# Substitutions in a minibinder against 5-formyltetrahydrofolate cyclo-ligase

Target, from Eubacteriales Family XII. Incertae Sedis: MTKKALRSDIIKKRQSIDERVRVNAPAIILDKLLSMPEFTHANVISSFVSFRDELEMNAINTFIIAKHKTLLLPYIDSNPKKMVFYKVEDLSQLVKNDFGIFEPDPSIHKRFDPQEIECVLTPGVAFDMRGFRLGYGGGFYDKFFSEIKKTTPKIGVAYEMQFVETLPVEEYDQPITHLVTETGIRVFMSS

Starting binder, 90 residues: DIMEEITDEIIDKAGITNEDELEELFEKLADKMEKLSGLSKKELKKEKKRFKSAMEYFREMFGDDEDVLKSADKIEEFMAKLFEKLIEAQ

The predicted pose of the binder on its target:
């Protein structure tokens, strides 16, 4: 199955996910994150704002703020073409762009150096048993992963149905370190 | 919001190059655009600018795939013609 066909298939299936899974998964996933030192010991955490029918991140993002940790959220800069992260202390300050995505406002939020990030909560369309992920096609997270410390945990956060056995992999794709779904925690690259 | 519905359709069909699938997408887009026929020329020009901005973001987000770029070009050309027709009809 091609990357394009797999994206379409997973997105379509995610749109029809059981309502009880959709409602309950964010709290279940937050509880699992709280069992992970990679998340709990981090004070500077990059996260994401849910796009369309992705796992709802509001509860997790609100928790990070409520614990007085630094929450960073992504903004796509067009010149140069690059994903950058801004500190957000109040989710109501996010601005909806013309594409319909809520993002930080560069005029009021503070930009952070990727080297300061201690834990990355990572979105994706699909994740495989090796820790590779399939995104929407822009390559932004792979480029972003090259800018953070190599030891920084990269935690995929998704519904279990987004986990597949094998993805098509490009030569320069970088795997994540963990995947957390409503059913469990997977650790990749363990020895 | 009609423009968000349009971008949702475009995202769902990102990267198609098959002519039959593109025609189906174009029919759906035309149907949604018809709902804008009651807008003034000024409002239609504003929506056209919104669409161009949304497509720029789409290309940034999805655009390392040549099929996505080719389909985006075709979609923008189609939508520009639709906006021109709607603006002229006012």
């Amino acid at each position: 199955m091609t990357k394009k066909a797999l994206r379409s298939d997973i997105i379509k299936k995610r749109q029809s996910i059981d309502e009880r899974v959709r409602v309950n998964a964010p709290a279940i996933i937050l509880d699992k994150l709280l069992s992970m030192p990679e998340f709990t010991h981090a004070n500077v955490i990059s996260s994401f704002v849910s796009f369309r029918d992705e796992l709802e991140m509001n509860a997790i993002n609100t928790f990070i703020i409520a614990k007085h940790k630094t929450l960073l959220l992504p903004y796509i800069d067009s010149n140069p073409k690059k994903m950058v992260f801004y500190k957000v202390e109040d989710l109501s300050q996010l601005v909806k762009n013309d594409f319909g995505i809520f993002e930080p406002d560069p005029s009021i939020h503070k930009r952070f150096d990727p080297q300061e990030i201690e834990c990355v909560l990572t979105p994706g369309v699909a994740f495989d048993m090796r820790g590779f992920r399939l995104g929407y096609g822009g390559g932004f997270y792979d480029k972003f992963f090259s800018e953070i410390k190599k030891t920084t945990p990269k935690i995929g956060v998704a519904y279990e149905m987004q986990f597949v056995e094998t993805l098509p992999v490009e030569e320069y794709d970088q795997p994540i370190t963990h995947l957390v779904t409503e059913t469990g925690i997977r650790v990749f690259m363990s020895s | 919001d009609i423009m968000e519905e349009i971008t949702d359709e475009i995202i769902d069909k990102a990267g198609i190059t098959n002519e039959d699938e593109l025609e189906e997408l174009f029919e759906k887009l035309a149907d949604k655009m018809e709902k804008l026929s009651g807008l003034s020329k000024k409002e239609l020009k504003k929506e056209k600018k919104r669409f161009k901005s949304a497509m720029e973001y789409f290309r940034e987000m999805f655009g390392d795939d040549e099929d996505v770029l080719k389909s985006a070009d075709k979609i923008e050309e189609f939508m520009a013609k639709l906006f021109e027709k709607l603006i002229e009809a006012q």

The target site has an aromatic and hydrophobic patch (F51, I76, F99, I101, Y136, F140), exposed backbone at G137 and G138, and charged residues including K4, R52, K81 and D98. The binder reaches it mainly through helices 1 and 3.

All structures, and all verdicts on binding, are computed rather than measured. Each candidate is built from and compared with the reference, the best design so far.

## M61F

Binder M61, in helix 3, touches target F51 and Y136 and makes a backbone hydrogen bond with G138. With M61F, does binding drop?

Prediction: No, it climbs. F61 keeps those contacts and adds target F99 and I101, probably because a broad ring fills the hydrophobic patch better. This candidate becomes the reference.

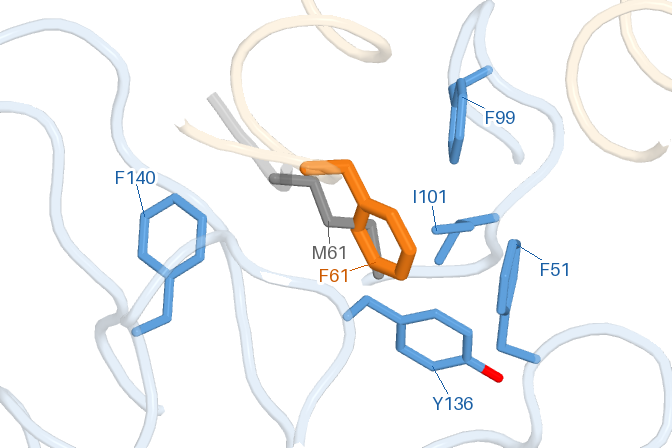
M61F near target F51, F99, I101 and Y136, with the old side chain gray, the new one orange and target residues blue. Only one of the repeated predictions is pictured each time, with dashes for its possible hydrogen bonds; a bond that most other predictions lack is treated as absent in the text.

## E60P

Binder E60, in helix 3, lies against target K81. Does E60P damage binding?

Prediction: It does, severely, and no reliable bound arrangement emerges. Proline lacks the amide hydrogen needed for helical hydrogen bonding and may distort helix 3.

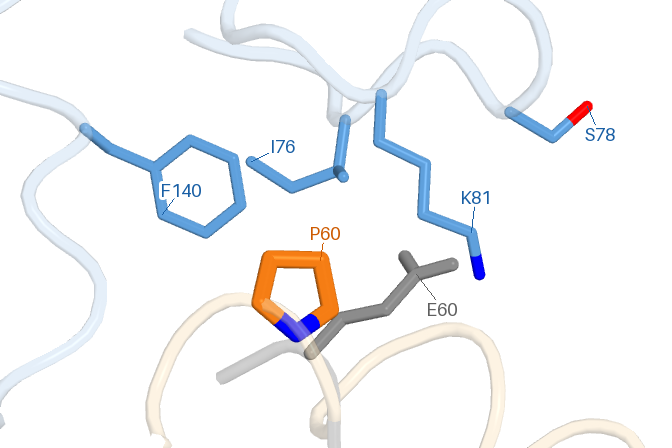
E60P near target S78, K81 and F140.

## F61L

Binder F61 contacts target F51, F99, I101, Y136 and the G138 backbone. What would you anticipate from F61L?

Prediction: A decline. Leucine gains a backbone hydrogen bond with target G137 but loses I101 and Y136. It seems too small to span the patch, so F61 stays.

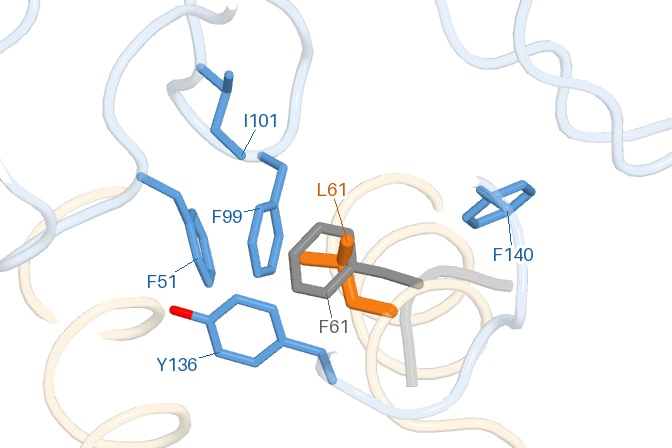
F61L among target F51, F99, I101 and Y136.

## G15A

Binder G15, in helix 1, hydrogen-bonds through its backbone to target K4. Is there any binding penalty from G15A?

Prediction: Yes, a heavy one, with no dependable model of the complex. The contacts do not explain why one methyl group costs so much.

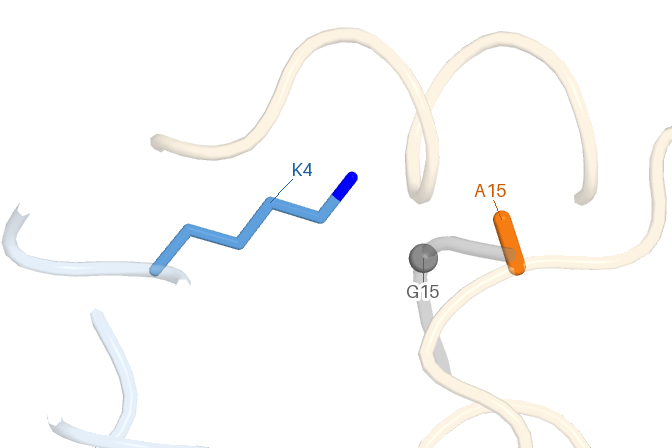
G15A beside target K4.

## A54P

Binder A54, in helix 3, rests against target D98. Does A54P reduce affinity?

Prediction: Yes, sharply, and the binder cannot be placed with confidence. Proline probably disrupts the helix that carries binder Y57 and F61.

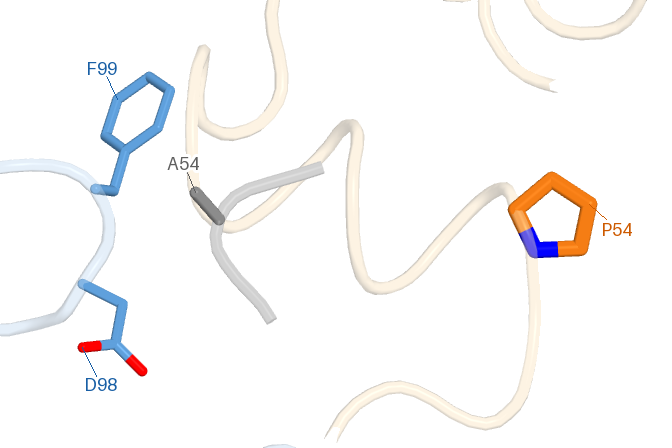
A54P near target D98 and F99, with the designs superimposed.

## E60L

Binder E60 still touches target K81. Does E60L improve or worsen binding?

Prediction: It improves it. L60 contacts target S78, K81 and F140. Leucine favors helices and may suit the hydrocarbon stem of K81 better than glutamate does. E60L joins the reference.

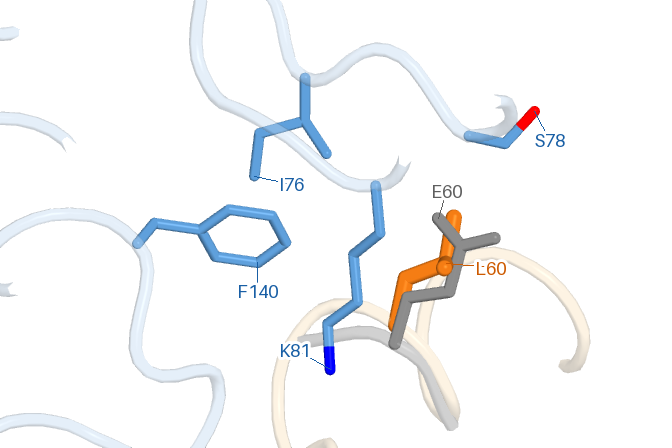
E60L near target S78, K81 and F140.

## L60P/D64E/D67E

Binder L60 meets target S78, K81 and F140. Loop residue D64 shares a backbone hydrogen bond with target G137, and D67, in helix 4, forms a salt bridge with target K4. With L60P/D64E/D67E, does binding drop?

Prediction: Yes, steeply, leaving no trustworthy pose. Proline at 60 was damaging alone and is the likely culprit, but the two longer acids cannot be judged separately.

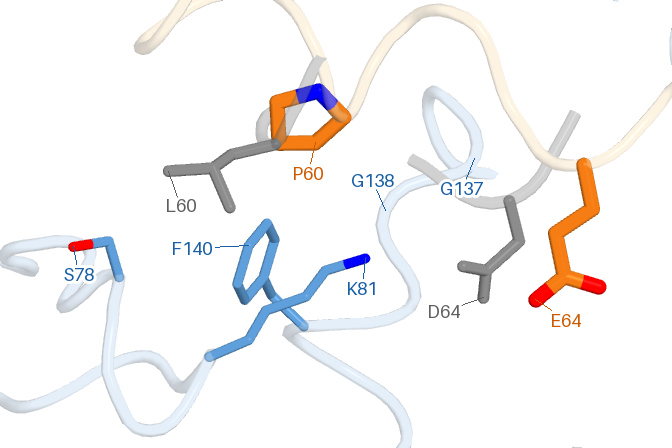
L60P and D64E near target K81, G137, G138 and F140, with the designs superimposed.

## I11E/A54K/F62S

Binder I11, in helix 1, touches target R52 and F99. In helix 3, A54 meets target D98, and F62 meets F99 and Y136. Does I11E/A54K/F62S damage binding?

Prediction: It does, badly, and the binder's position becomes uncertain. Removing two hydrophobic neighbors of target F99 plausibly contributes, though no single substitution can be blamed.

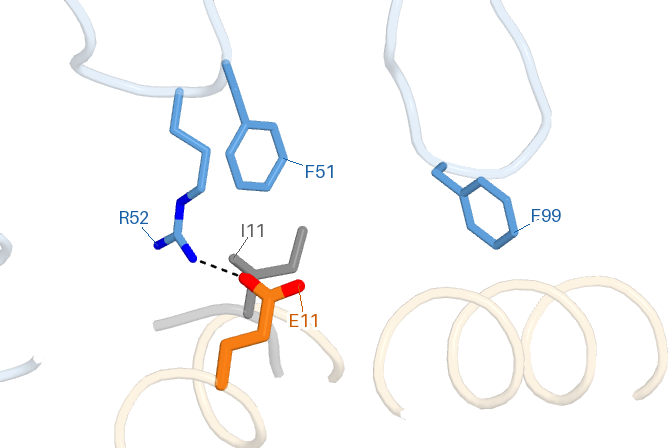
I11E near target F51, R52 and F99.

## G15Q/F58Y

Binder G15 only grazes target K4 in this reference, while F58, in helix 3, lies against target F99. What would you anticipate from G15Q/F58Y?

Prediction: An improvement. Q15 now leans on K4, binder D67 loses its close packing with that lysine, and Y58 keeps an aromatic ring on F99. Either substitution could be responsible, and both are kept. Position 15 evidently has room for a side chain, so size alone cannot explain G15A.

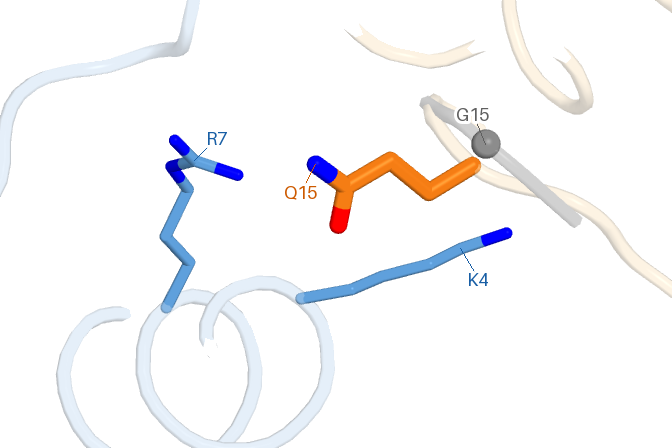
G15Q near target K4 and R7.

## L60I

Binder L60 now touches target S78 and K81. Is there any penalty from L60I?

Prediction: Yes, binding weakens, although isoleucine keeps both contacts and adds target F140. The contacts do not account for this; branching close to the backbone may suit the helix less well. L60 stays.

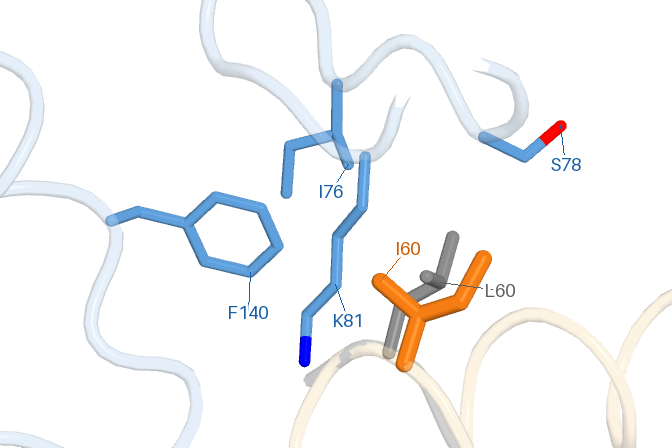
L60I near target S78, K81 and F140.

## F61L with Q15, Y58 and L60

Binder F61 still spans target F51, F99, I101 and Y136 and bonds to the G138 backbone. Does F61L reduce affinity in this setting?

Prediction: Yes, greatly. L61 retains only F99 and the backbone bond, while binder F62 trades target F99 for F51. Again, leucine appears unable to replace the ring.

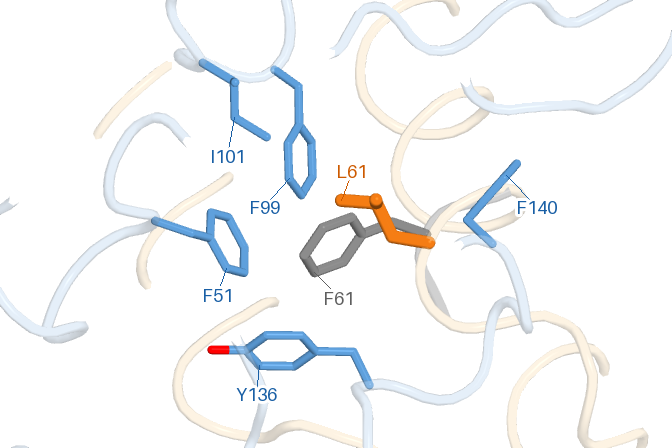
F61L amid target F51, F99, I101 and Y136.

## D8Y/Y57N/F61L

Binder D8, in helix 1, forms a salt bridge with target R52. Y57, in helix 3, contacts target I76, N97, F99 and I101, and F61 covers the adjoining patch. Does D8Y/Y57N/F61L improve or worsen binding?

Prediction: It worsens it greatly, and no convincing complex results. Two central rings and a salt bridge go together. F61L is harmful alone, so the effects of the other two remain unclear.

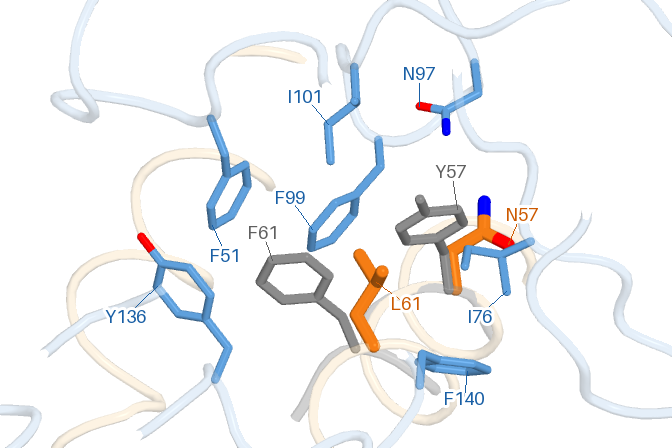
F61L and Y57N near target F51, I76, N97, F99, I101 and Y136.

## Y57F

Binder Y57 touches target I76, N97, F99 and I101. With Y57F, does binding drop?

Prediction: Yes, it drops. Phenylalanine keeps the three hydrophobic partners but loses N97, suggesting that the hydroxyl helps reach this polar edge. Y57 stays.

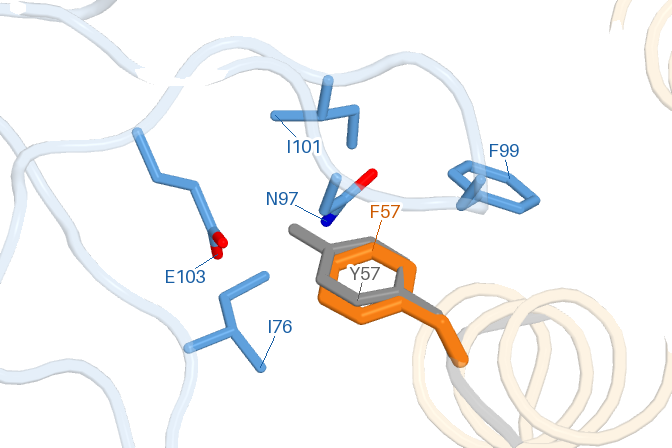
Y57F near target I76, N97, F99 and I101.

## G63Y

Binder G63, in the loop after helix 3, just brushes target G137 and G138. Does G63Y damage binding?

Prediction: It does, severely. Tyrosine reaches target K81 and G138, but binder Y57 loses target I101 and binder F62 loses target F99. The bulky ring may shift helix 3, or the turn may need glycine's flexibility.

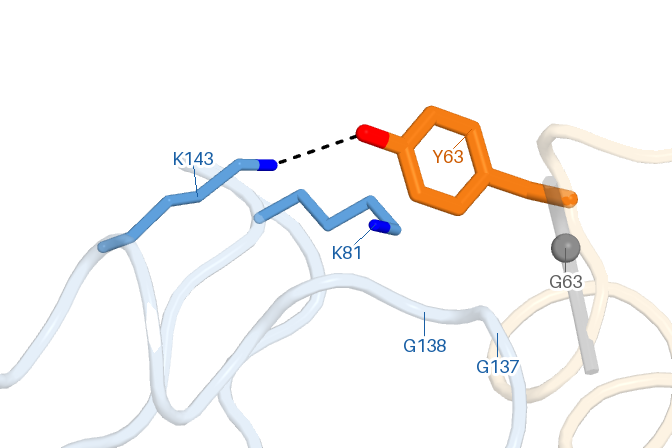
G63Y near target K81, G137 and G138.

## T7V

Binder T7, in helix 1, rests on target F99. What would you anticipate from T7V?

Prediction: An improvement. Valine keeps that contact, although binder Q15 loses its packing with target K4. Replacing a hydroxyl with a methyl preserves the shape and probably suits the nonpolar ring better. T7V joins the reference.

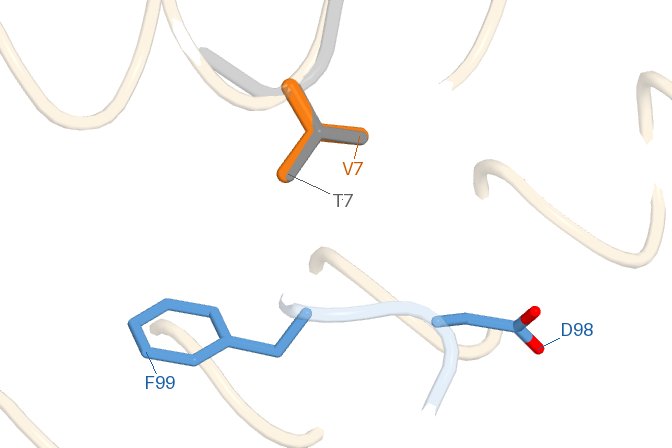
T7V near target D98 and F99.

## Y58V

Binder Y58 lies against target F99. Is there any penalty from Y58V?

Prediction: Yes, a large one. Valine still touches F99, but binder Y57 and F61 both lose target I101. A large ring at 58 may help hold its neighbors in place.

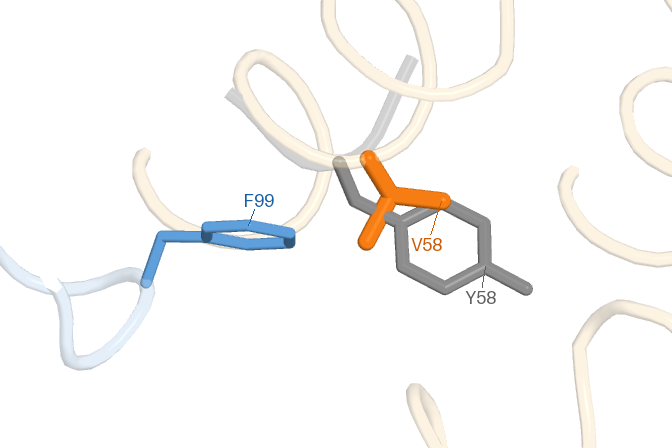
Y58V beside target F99.

## F62L/D65E

Binder F62 contacts target F99 and Y136, and loop residue D65 makes only slight contact with target K4 and R7. Does F62L/D65E reduce affinity?

Prediction: Yes, sharply. L62 keeps both partners, E65 gains a salt bridge with K4, and binder Q15 hydrogen-bonds to the Y136 backbone. However, binder D64 loses its backbone bond with target G137. That loss or the missing ring may outweigh the gains; the two substitutions cannot be separated.

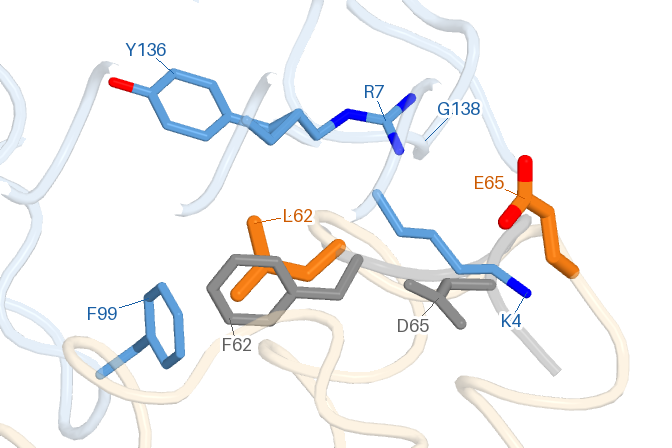
F62L and D65E near target K4, R7, F99 and Y136.

## D8S/Q15E/F62Y

Binder D8 forms a salt bridge with target R52, Q15 skims target K4, R7, S8 and I11, and F62 meets target F99 and Y136. Does D8S/Q15E/F62Y improve or worsen binding?

Prediction: It improves it. The new serine hydrogen-bonds to R52, E15 makes a backbone hydrogen bond to target S8 and touches target I11, and Y62 keeps both aromatic partners. Binder I11 also gains target F51. Helix 1 may sit more snugly, but no one substitution can take the credit. All three are kept.

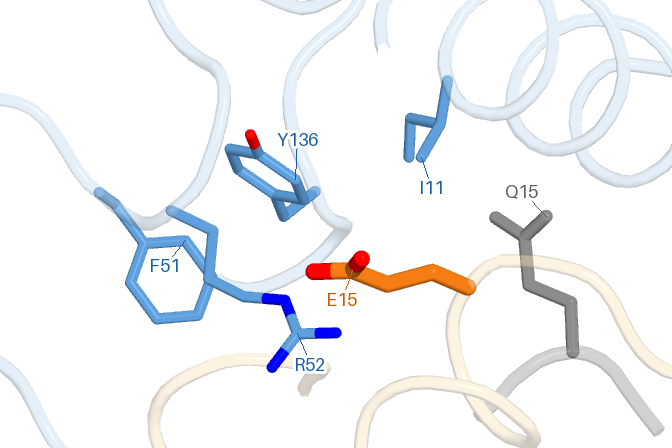
Q15E near target I11, F51, R52 and Y136, with the designs superimposed.

## The resulting design

The last candidate is the best overall: DIMEEIVSEIIDKAEITNEDELEELFEKLADKMEKLSGLSKKELKKEKKRFKSAMEYYRLFYGDDEDVLKSADKIEEFMAKLFEKLIEAQ

Relative to the start, it carries T7V/D8S/G15E/F58Y/E60L/M61F/F62Y. It is predicted to bind far better, and its interface is modelled with confidence.

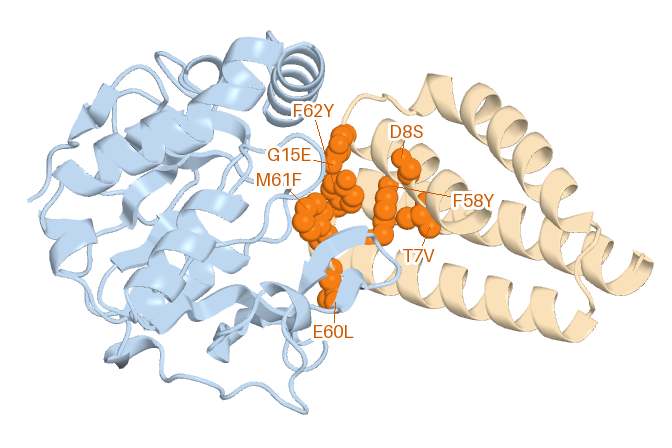
The final complex, with the target pale blue, the binder pale orange and side chains that differ from the start as orange spheres.

## What this target wants

The predictions favor an aromatic cluster on binder helix 3 around target F99. Position 61 prefers phenylalanine, which spans target F51, F99, I101 and Y136. Position 57 prefers tyrosine, which also reaches target N97. Rings at 58 and 62 complete the cluster, though tyrosine's advantage over phenylalanine is not isolated at either. Beside it, the favored residues are valine at binder 7, against target F99, and leucine at 60, against target S78 and K81. Binder I11 adds hydrophobic cover over target F51 and F99.

At the rim, the best model pairs binder S8 and D12 with target R52, binder R50 and S53 with target D98, and binder D67 with target K4. Binder E15 meets target S8 and I11. The individual worth of these contacts is untested.

The predictions argue against proline in helix 3, smaller side chains in the aromatic cluster, isoleucine at 60, alanine at 15 and tyrosine in place of G63. They also give little reason to pursue new peripheral contacts at the expense of the central packing.